# Mutating a minibinder against an acyl-CoA thioesterase

The target is an acyl-CoA thioesterase from Alphaproteobacteria.

Target sequence: MSRPGFRPRTAYRRWHPIVTRWNDNDAYGHVNNAVYYIWYDSAVNAVLIETGLLDIANGDTRTFAVASECRYAFPLAYPEPVAIGLSLQAIGRSSLTWQLGAFRDGVAEAAAEGSFVQVCVDRATQRPVAVPQGWRERLDAFLSELPAEPENAAWT

Starting binder sequence: RSVEFKEPSASADLFSKLIDSGYTVVTRRYYDDDGETRYSISVEEEDADSEEAQEYFDEFEEFLEANR

A model of the two together, with the target as the first chain:
Amino acid sequence: MSRPGFRPRTAYRRWHPIVTRWNDNDAYGHVNNAVYYIWYDSAVNAVLIETGLLDIANGDTRTFAVASECRYAFPLAYPEPVAIGLSLQAIGRSSLTWQLGAFRDGVAEAAAEGSFVQVCVDRATQRPVAVPQGWRERLDAFLSELPAEPENAAWT
Amino acid sequence: RSVEFKEPSASADLFSKLIDSGYTVVTRRYYDDDGETRYSISVEEEDADSEEAQEYFDEFEEFLEANR
Repeated sequence: MSRPGFRPRTAYRRWHPIVTRWNDNDAYGHVNNAVYYIWYDSAVNAVLIETGLLDIANGDTRTFAVASECRYAFPLAYPEPVAIGLSLQAIGRSSLTWQLGAFRDGVAEAAAEGSFVQVCVDRATQRPVAVPQGWRERLDAFLSELPAEPENAAWT
Repeated sequence: RSVEFKEPSASADLFSKLIDSGYTVVTRRYYDDDGETRYSISVEEEDADSEEAQEYFDEFEEFLEANR
């Protein structure tokens, strides 16, 4: 059973730029592995804000991150320019599952890829609520056609 | 092998050793029943039997125990 590769840039529907910062590097000379989650938080929520779905100040529906995972192929380091590719992998009853990839500018292969699960919650009660119909309609454009396979296209 | 920890930077040394050695590293971020953030670190299945990686994980667990 061979090791699966990482999804290519073409797997992603939207791009979010990251300006890496001096403090992103830890003492080992790489972007600390936890910083990638901050990037994923930013990228996902930027899309929701940009589309007008998430209104931080006045909206009745918010999102809450419940689980995230990251696979790392090679390290990134400040001051490298980084971009986060994102696609919506699934829209559940109350949840959104995002697929993300972290790419160094000028390098074709993903340095890392992750998944990011959010739940829609009511602002006042903080209880889970269904993904609003208006959200569903706007987010459909970000759905991935099919999960992109890392370099090996044979799945069974 | 998967090792759980609470401080996001705690695994920095382990991560550096694994990624510089060419392993595919996996981390997870999730919340426990009390709402506290938890992290885990592992390597992908095909690397799981590496004696080198096992030694790095052993060192990390010793570090976590010493700093409880």

All structures and binding outcomes described here are computed predictions rather than measurements.

## Arg28 to Tyr

In the starting design, the initial baseline, binder Arg28 lies against target Glu69 and hydrogen-bonds through its backbone to target Tyr37. Is a Tyr variant a predicted gain or loss for binding?

Result: Seemingly a large loss. The variant cannot be placed reliably on the target, so no contacts explain it, though a positive charge may be useful beside acidic Glu69. The baseline stands.

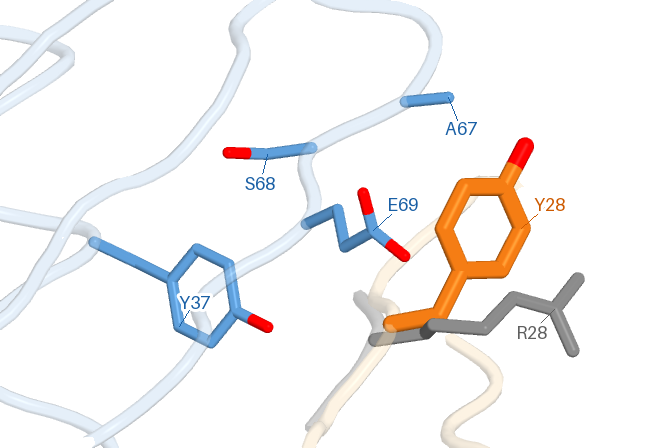
Binder Arg28 to Tyr, with the old side chain gray, the new one orange, and target Tyr37, Ala67, Ser68 and Glu69 blue. The close-ups each come from a single predicted structure, whose polar contacts are dashed; some don't hold up in repeat predictions, and the text doesn't count them.

## Asp13 to Glu

Asp13, in the binder's first helix, touches and hydrogen-bonds to target Tyr28. Does Glu leave predicted affinity intact?

Result: Yes, it is about the same. The longer side chain loses the hydrogen bond but still touches the residue, suggesting that the bond contributes little. Asp13 stays.

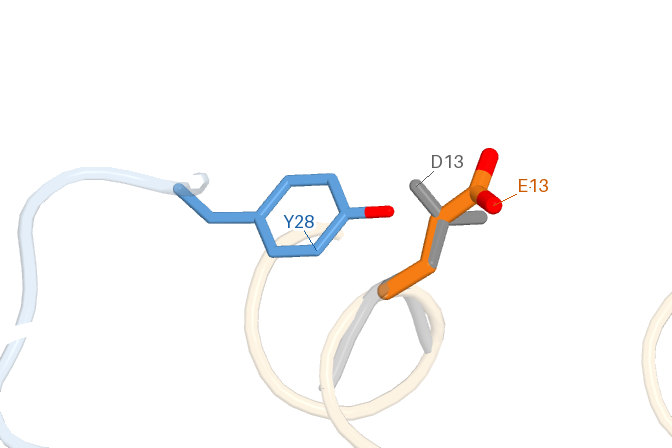
Binder Asp13 to Glu, beside target Tyr28.

## Arg29 to Val and Asp47 to His

Arg29, on the binder's second strand, touches target Tyr37, forms a salt bridge with Asp41, and bonds to Ser68 through both backbone and side chain. Binder Asp47, in a loop, grazes target Arg3. Do Val29 and His47 impair modelled binding?

Result: No, it is left essentially intact. Val29 keeps the backbone bond and touches target Tyr37 and Ser68, while His47 makes no lasting contact. The salt bridge seems dispensable, although new packing along the strand may compensate. Neither mutation is kept.

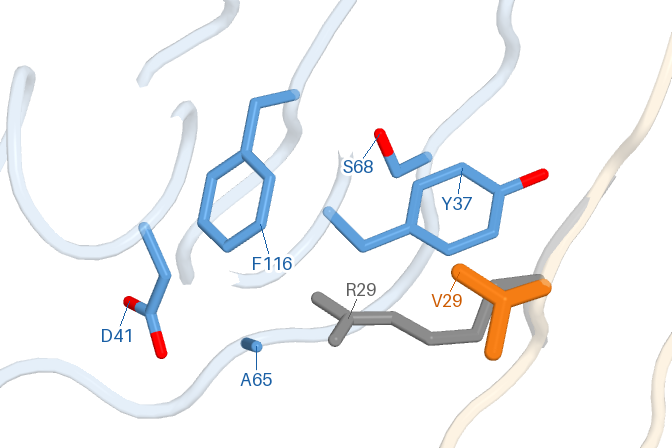
Binder Arg29 to Val, near target Tyr37, Asp41 and Ser68.

## Phe15 to Val and Tyr31 to Met

The binder's helical Phe15 rests against target Asn33 and Tyr72, and its strand residue Tyr31 against target Val66. Would you expect a binding gain or loss from Val15 with Met31?

Result: A large predicted loss. Val15 no longer reaches Tyr72, Met31 has no stable partner, and binder Ile19 loses target Tyr72 and Ala73. Removing the rings probably loosens the packing, but either mutation could be responsible. Both are discarded.

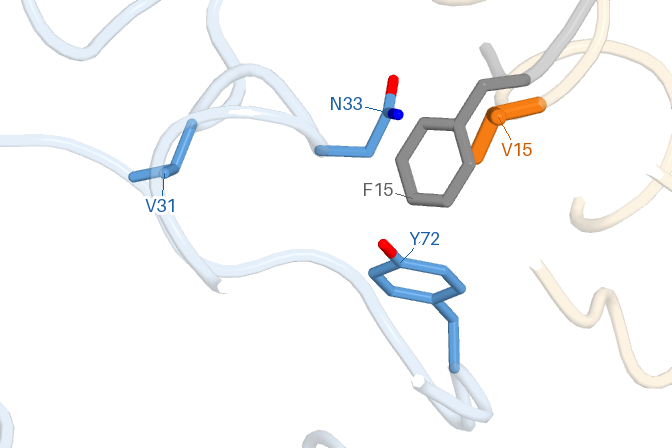
Binder Phe15 to Val, near target Val31, Asn33 and Tyr72.

## Arg29 to Met

Binder Arg29 contacts target Tyr37, Asp41 and Ser68. Does uncharged Met leave computed affinity intact?

Result: Yes, it holds about level. Met keeps the Tyr37 contact and the backbone bond to Ser68, and binder Tyr39 now also meets Tyr37. Arginine's side-chain bonds again appear optional. The baseline is unchanged.

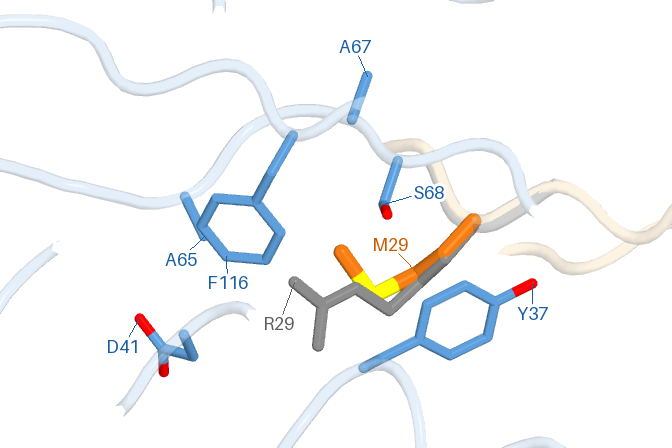
Binder Arg29 to Met, near target Tyr37, Asp41 and Ser68.

## Ser9 to Gln and Val26 to Phe

The binder's loop residue Ser9 brushes target Asn32, and its strand residue Val26 touches target Glu69. Do Gln9 and Phe26 impair predicted binding?

Result: Yes, it is impaired. Gln9 touches and hydrogen-bonds to Asn32, while Phe26 trades Glu69 for target Arg71 and Trp155. The ring may be too bulky here, but the new contacts do not clearly explain the decline or single out a mutation. Neither is kept.

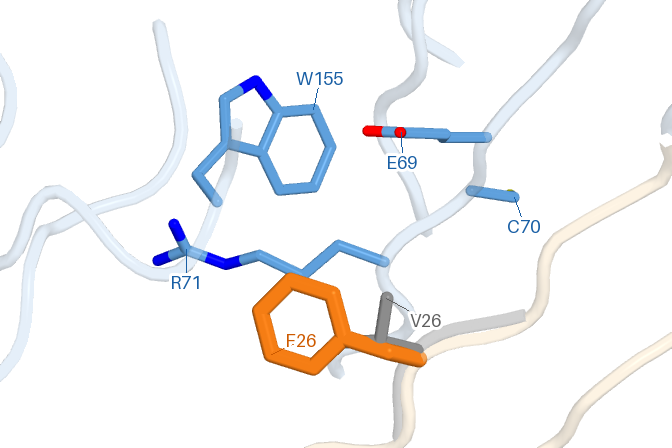
Binder Val26 to Phe, near target Glu69, Arg71 and Trp155.

## Thr27 to Ser and Glu46 to Ser

Binder Thr27 pairs its backbone with target Cys70 and offers its hydroxyl to target Tyr37 and Tyr72. Binder Glu46, in a loop, has no persistent contact. Is the double Ser variant a predicted gain or loss for binding?

Result: Seemingly neither; a wash. Ser27 preserves threonine's contacts and Ser46 stays free, suggesting that threonine's methyl group is unnecessary. The baseline stands.

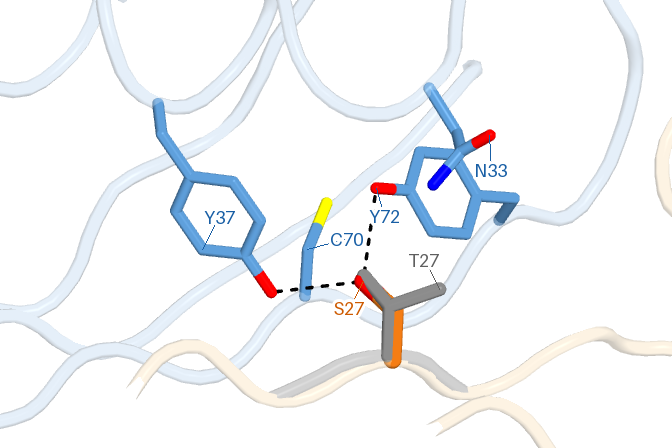
Binder Thr27 to Ser, among target Asn33, Tyr37, Cys70 and Tyr72.

## Thr27 to Ile and Glu46 to Asp

The hydroxyl of binder Thr27 bonds to target Tyr37 and Tyr72, while binder Glu46 is unengaged. Do Ile27 and Asp46 leave modelled affinity intact?

Result: No, it drops sharply. Ile27 touches both tyrosines but loses the side-chain hydrogen bonds, and binder Arg28 loses its backbone bond to Tyr37. Since Asp46 remains unengaged, the missing hydroxyl is the likelier cause, though it is not tested alone. Both mutations are dropped.

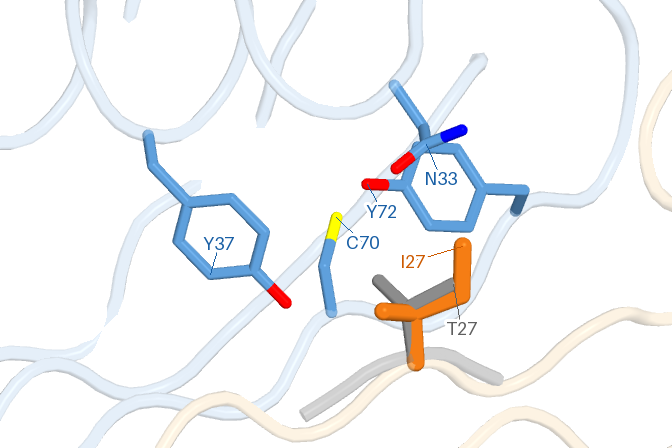
Binder Thr27 to Ile, among target Asn33, Tyr37, Cys70 and Tyr72.

## Ser16 to Arg and Tyr31 to Phe

The binder's helical Ser16 lies against target Tyr28, and binder Tyr31 against target Val66. Do Arg16 and Phe31 impair computed binding?

Result: Yes, it weakens. Both keep their partners, but hydrogen bonds vanish from binder Ser11 to target Asn33 and from binder Asp20 to target His30. Bulky arginine may shift the helix, although Phe31 could also contribute. Neither is carried forward.

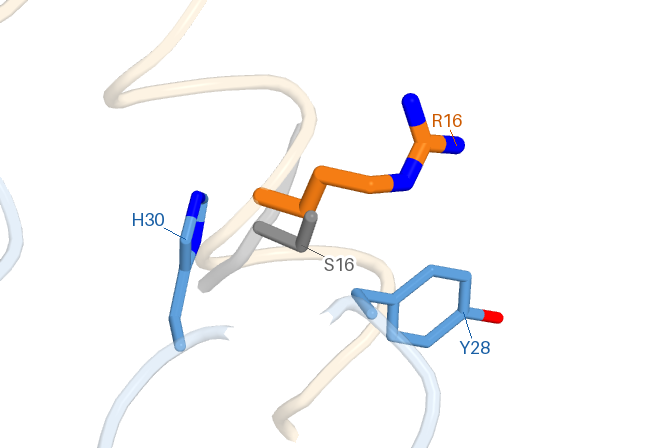
Binder Ser16 to Arg, near target Tyr28 and His30.

## Arg29 to Glu and Glu46 to Met

Binder Arg29 pairs its charge with target Asp41, whereas binder Glu46 has no regular partner. In your view, is Glu29 with Met46 a predicted gain or loss for binding?

Result: Seemingly a loss. Glu29 retains the contact with target Tyr37 and the backbone bond to Ser68, and Met46 stays free. Val and Met at position 29 give up the salt bridge harmlessly, so repulsion between Glu29 and Asp41 is a plausible cause. The baseline stands.

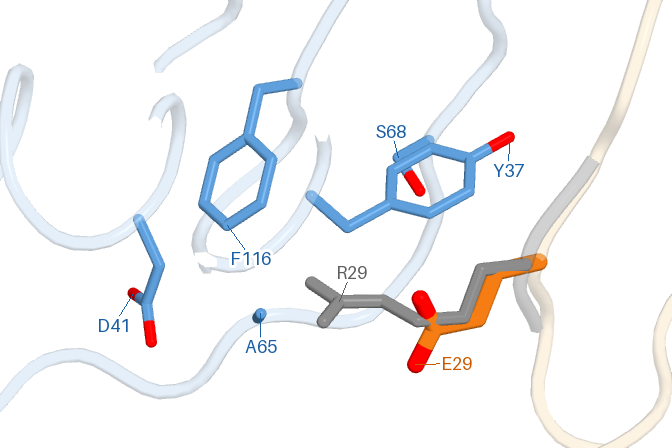
Binder Arg29 to Glu, near target Tyr37, Asp41 and Ser68.

## Asp20 to Leu

Asp20, on the binder's helix, hydrogen-bonds to target His30. Does Leu leave predicted affinity intact?

Result: Yes, it barely moves. Leu leans against His30, and binder Pro8 and Thr27 pick up target Ala34 and Asn33, respectively. This packing may offset the lost bond. Asp20 stays.

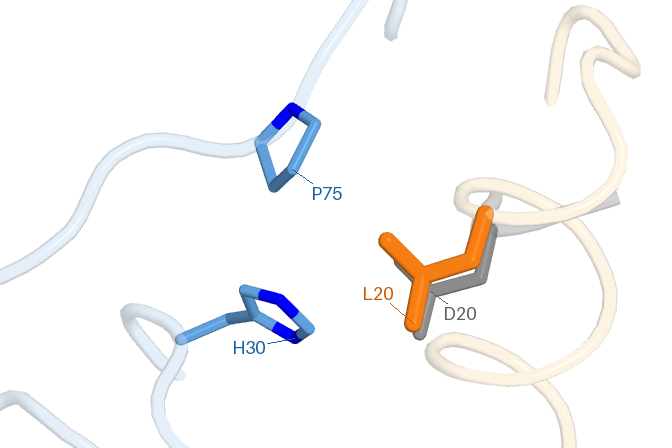
Binder Asp20 to Leu, near target His30 and Pro75.

## Phe15 to Tyr

Binder Phe15 sets its ring against target Asn33 and Tyr72. Does Tyr, which adds a hydroxyl, impair modelled binding?

Result: No, it improves modelled binding. Tyr15 touches the same residues, so the contacts alone do not explain why. Its hydroxyl may suit the partly polar surroundings while the ring preserves the packing. This variant becomes the baseline.

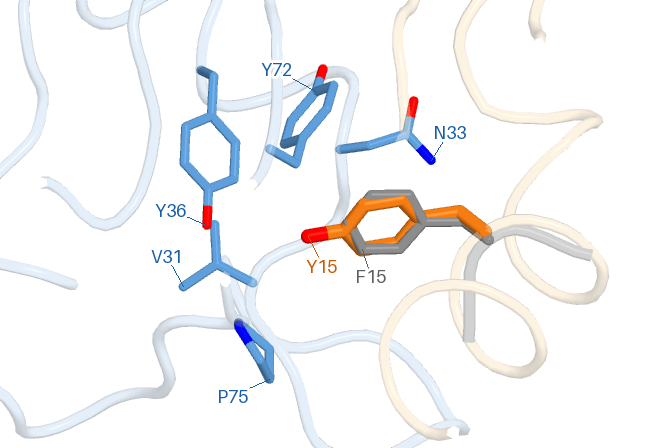
Binder Phe15 to Tyr, near target Asn33, Tyr36 and Tyr72.

## Val25 to Ala

Val25, on the binder's strand, nestles against target Tyr72 and shares a backbone hydrogen bond with it. Is an Ala variant a predicted gain or loss for binding?

Result: Seemingly a large loss. The backbone bond survives, but the packing disappears. Valine's branched side chain probably supplies hydrophobic cover for Tyr72 that a lone methyl cannot. Val25 stays.

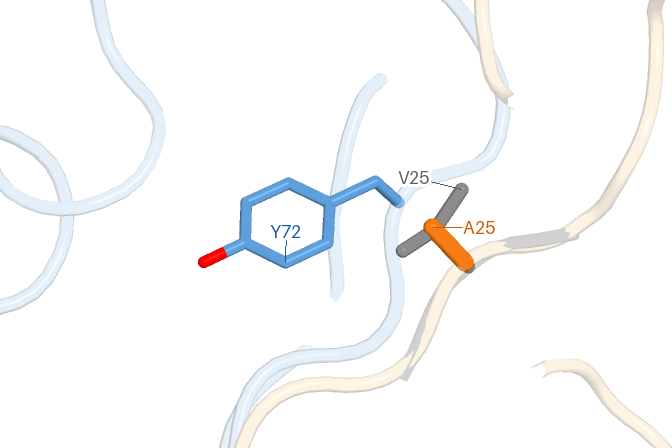
Binder Val25 to Ala, beside target Tyr72.

## Ile19 to Ala and Glu44 to Ile

The binder's helical Ile19 covers target Tyr72, Ala73, Phe74 and Pro75, and its loop residue Glu44 forms a salt bridge with target Arg71. Do Ala19 and Ile44 leave computed affinity intact?

Result: No, it falls steeply. Neither new residue keeps hold of the target. The lost hydrophobic packing, the lost charge pair or both may be responsible. Both mutations are discarded.

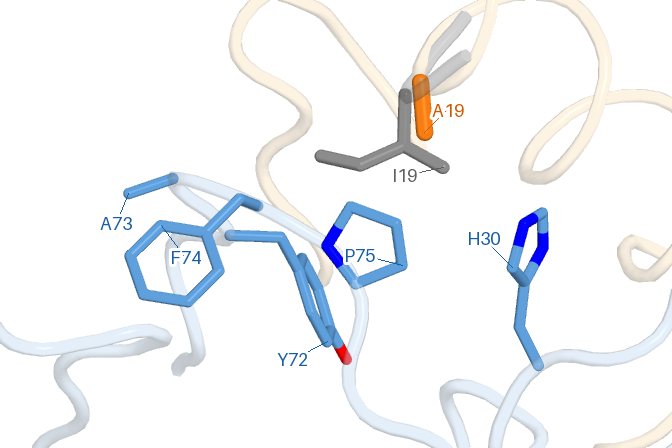
Binder Ile19 to Ala, near target Tyr72, Ala73, Phe74 and Pro75.

## Glu46 to Arg

Binder Glu46 makes no sustained contact with the target. Does reversing its charge with Arg impair predicted binding?

Result: No, it is left about the same. Arg46 finds no stable partner either, which probably explains the indifference. Glu46 stays.

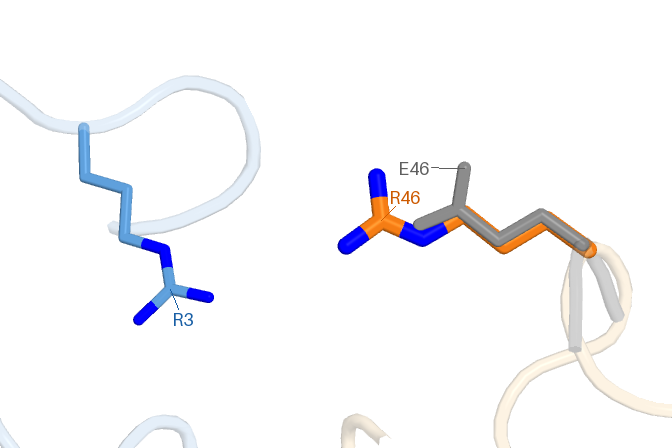
Binder Glu46 to Arg, with target Arg3.

## Ser9 to Tyr and Glu44 to Asp

Binder Ser9 only skims target Asn32, while binder Glu44 pairs with target Arg71. Would you expect a binding gain or loss from Tyr9 with Asp44?

Result: A predicted gain. Tyr9 settles against Asn32, Asp44 keeps the salt bridge, and binder Tyr31 now also reaches target Phe64. The added packing may be the reason, but the shorter acid could help too. Both mutations join Tyr15 in the baseline.

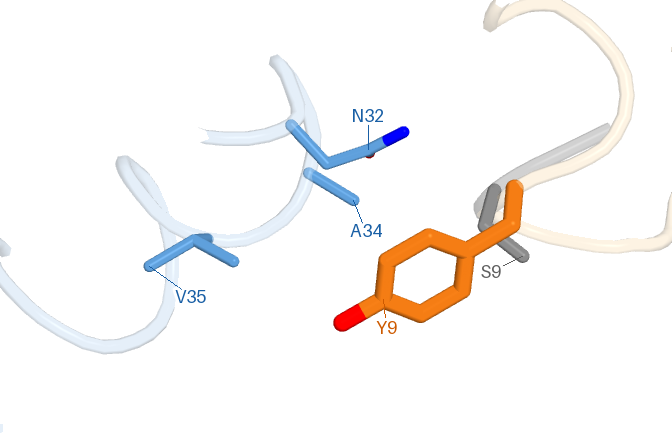
Binder Ser9 to Tyr, near target Asn32, Ala34 and Val35.

## Asp13 to Glu, alongside Tyr9, Tyr15 and Asp44

Binder Asp13 still touches and hydrogen-bonds to target Tyr28. Does Glu leave this baseline's modelled affinity intact?

Result: Yes, it is essentially intact. This time Glu keeps both interactions, and the backbone of binder Gly22 gains a bond to target Arg3. Either acid appears to fit, and Asp13 stays.

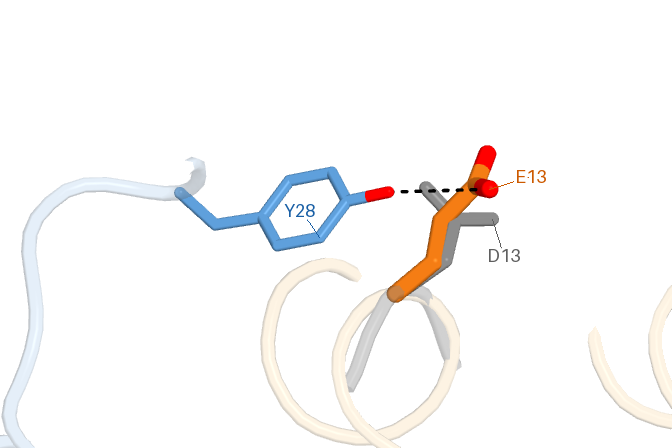
Binder Asp13 to Glu, beside target Tyr28.

## Tyr23 to Phe and Asp47 to Gln

In the binder's loops, Tyr23 grazes target Tyr72 and Ala73, and Asp47 now has no consistent contact. Do Phe23 and Gln47 impair computed binding?

Result: No, it stays about level. Phe23 makes the same glancing contacts and Gln47 remains free, so both positions seem peripheral. Neither mutation is kept.

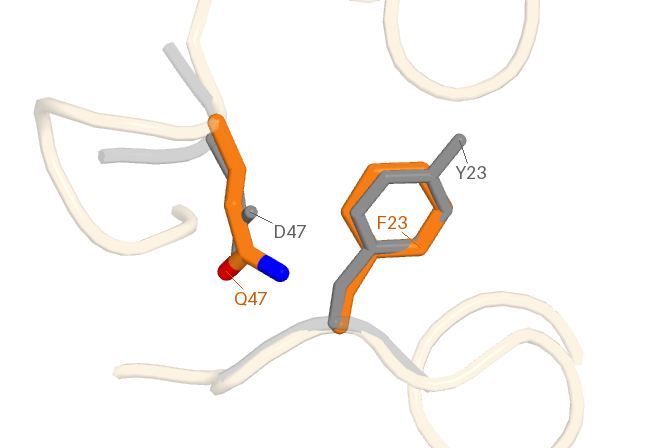
Binder Tyr23 to Phe and Asp47 to Gln, with no target residue close enough to draw.

## Tyr30 to Phe

Tyr30, on the binder's strand, just brushes target Val66. Is a Phe variant a predicted gain or loss for binding?

Result: Seemingly neither. Phe touches Val66 just as lightly, suggesting that the hydroxyl adds little. The baseline stands.

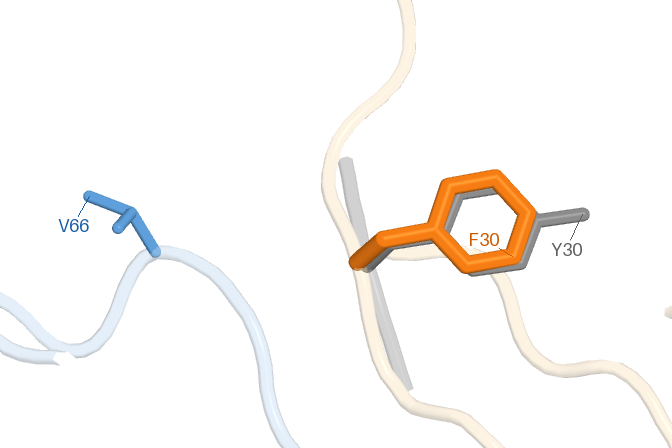
Binder Tyr30 to Phe, beside target Val66.

## Ser9 to Tyr, Phe15 to Tyr and Glu44 to Asp together

The best design overall carries these three mutations and is predicted to bind far better than the starting binder.

Final binder sequence: RSVEFKEPYASADLYSKLIDSGYTVVTRRYYDDDGETRYSISVDEEDADSEEAQEYFDEFEEFLEANR

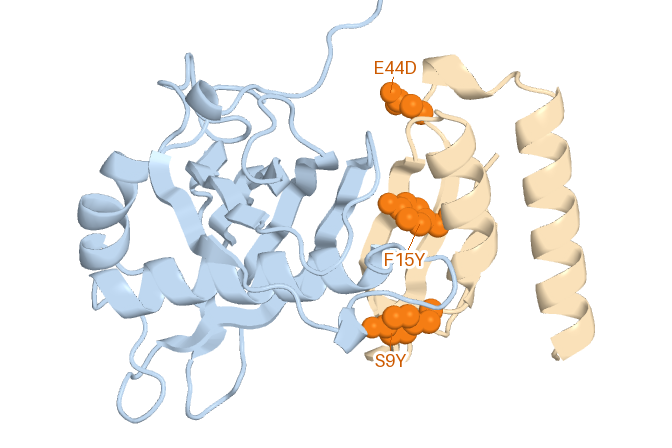
The final complex, with the target pale blue, the binder pale orange, and the mutated binder side chains Tyr9, Tyr15 and Asp44 as orange spheres.

## What this target wants from a binder

The predictions favor a strand whose positions 25, 27 and 29 pair backbones with target Tyr72, Cys70 and Ser68, beside a helix covering target Tyr28, Asn33 and Tyr72 through Pro75. Target Tyr72 appears central. Around it, the favored binder has an aromatic ring at 15, with Tyr preferred to Phe, a branched hydrophobe at 25, and a small hydroxyl side chain, Thr or Ser, at 27. Paired mutations also support Ile at 19, Tyr at 9 against target Asn32, and an acid at 44 facing target Arg71, without establishing their separate contributions.

Binder positions 13, 20, 23, 30 and 47 tolerate the substitutions tried, as does 46 with Ser or Arg, and position 29 accepts Arg, Met or Val. The predictions argue against Tyr in place of binder Arg28 and against Ala at 25. Less certainly, because each comes with another mutation, they disfavor shrinking 15 or 19, removing the hydroxyl at 27, adding bulk at 16 or 26, and placing an acid at 29 near target Asp41.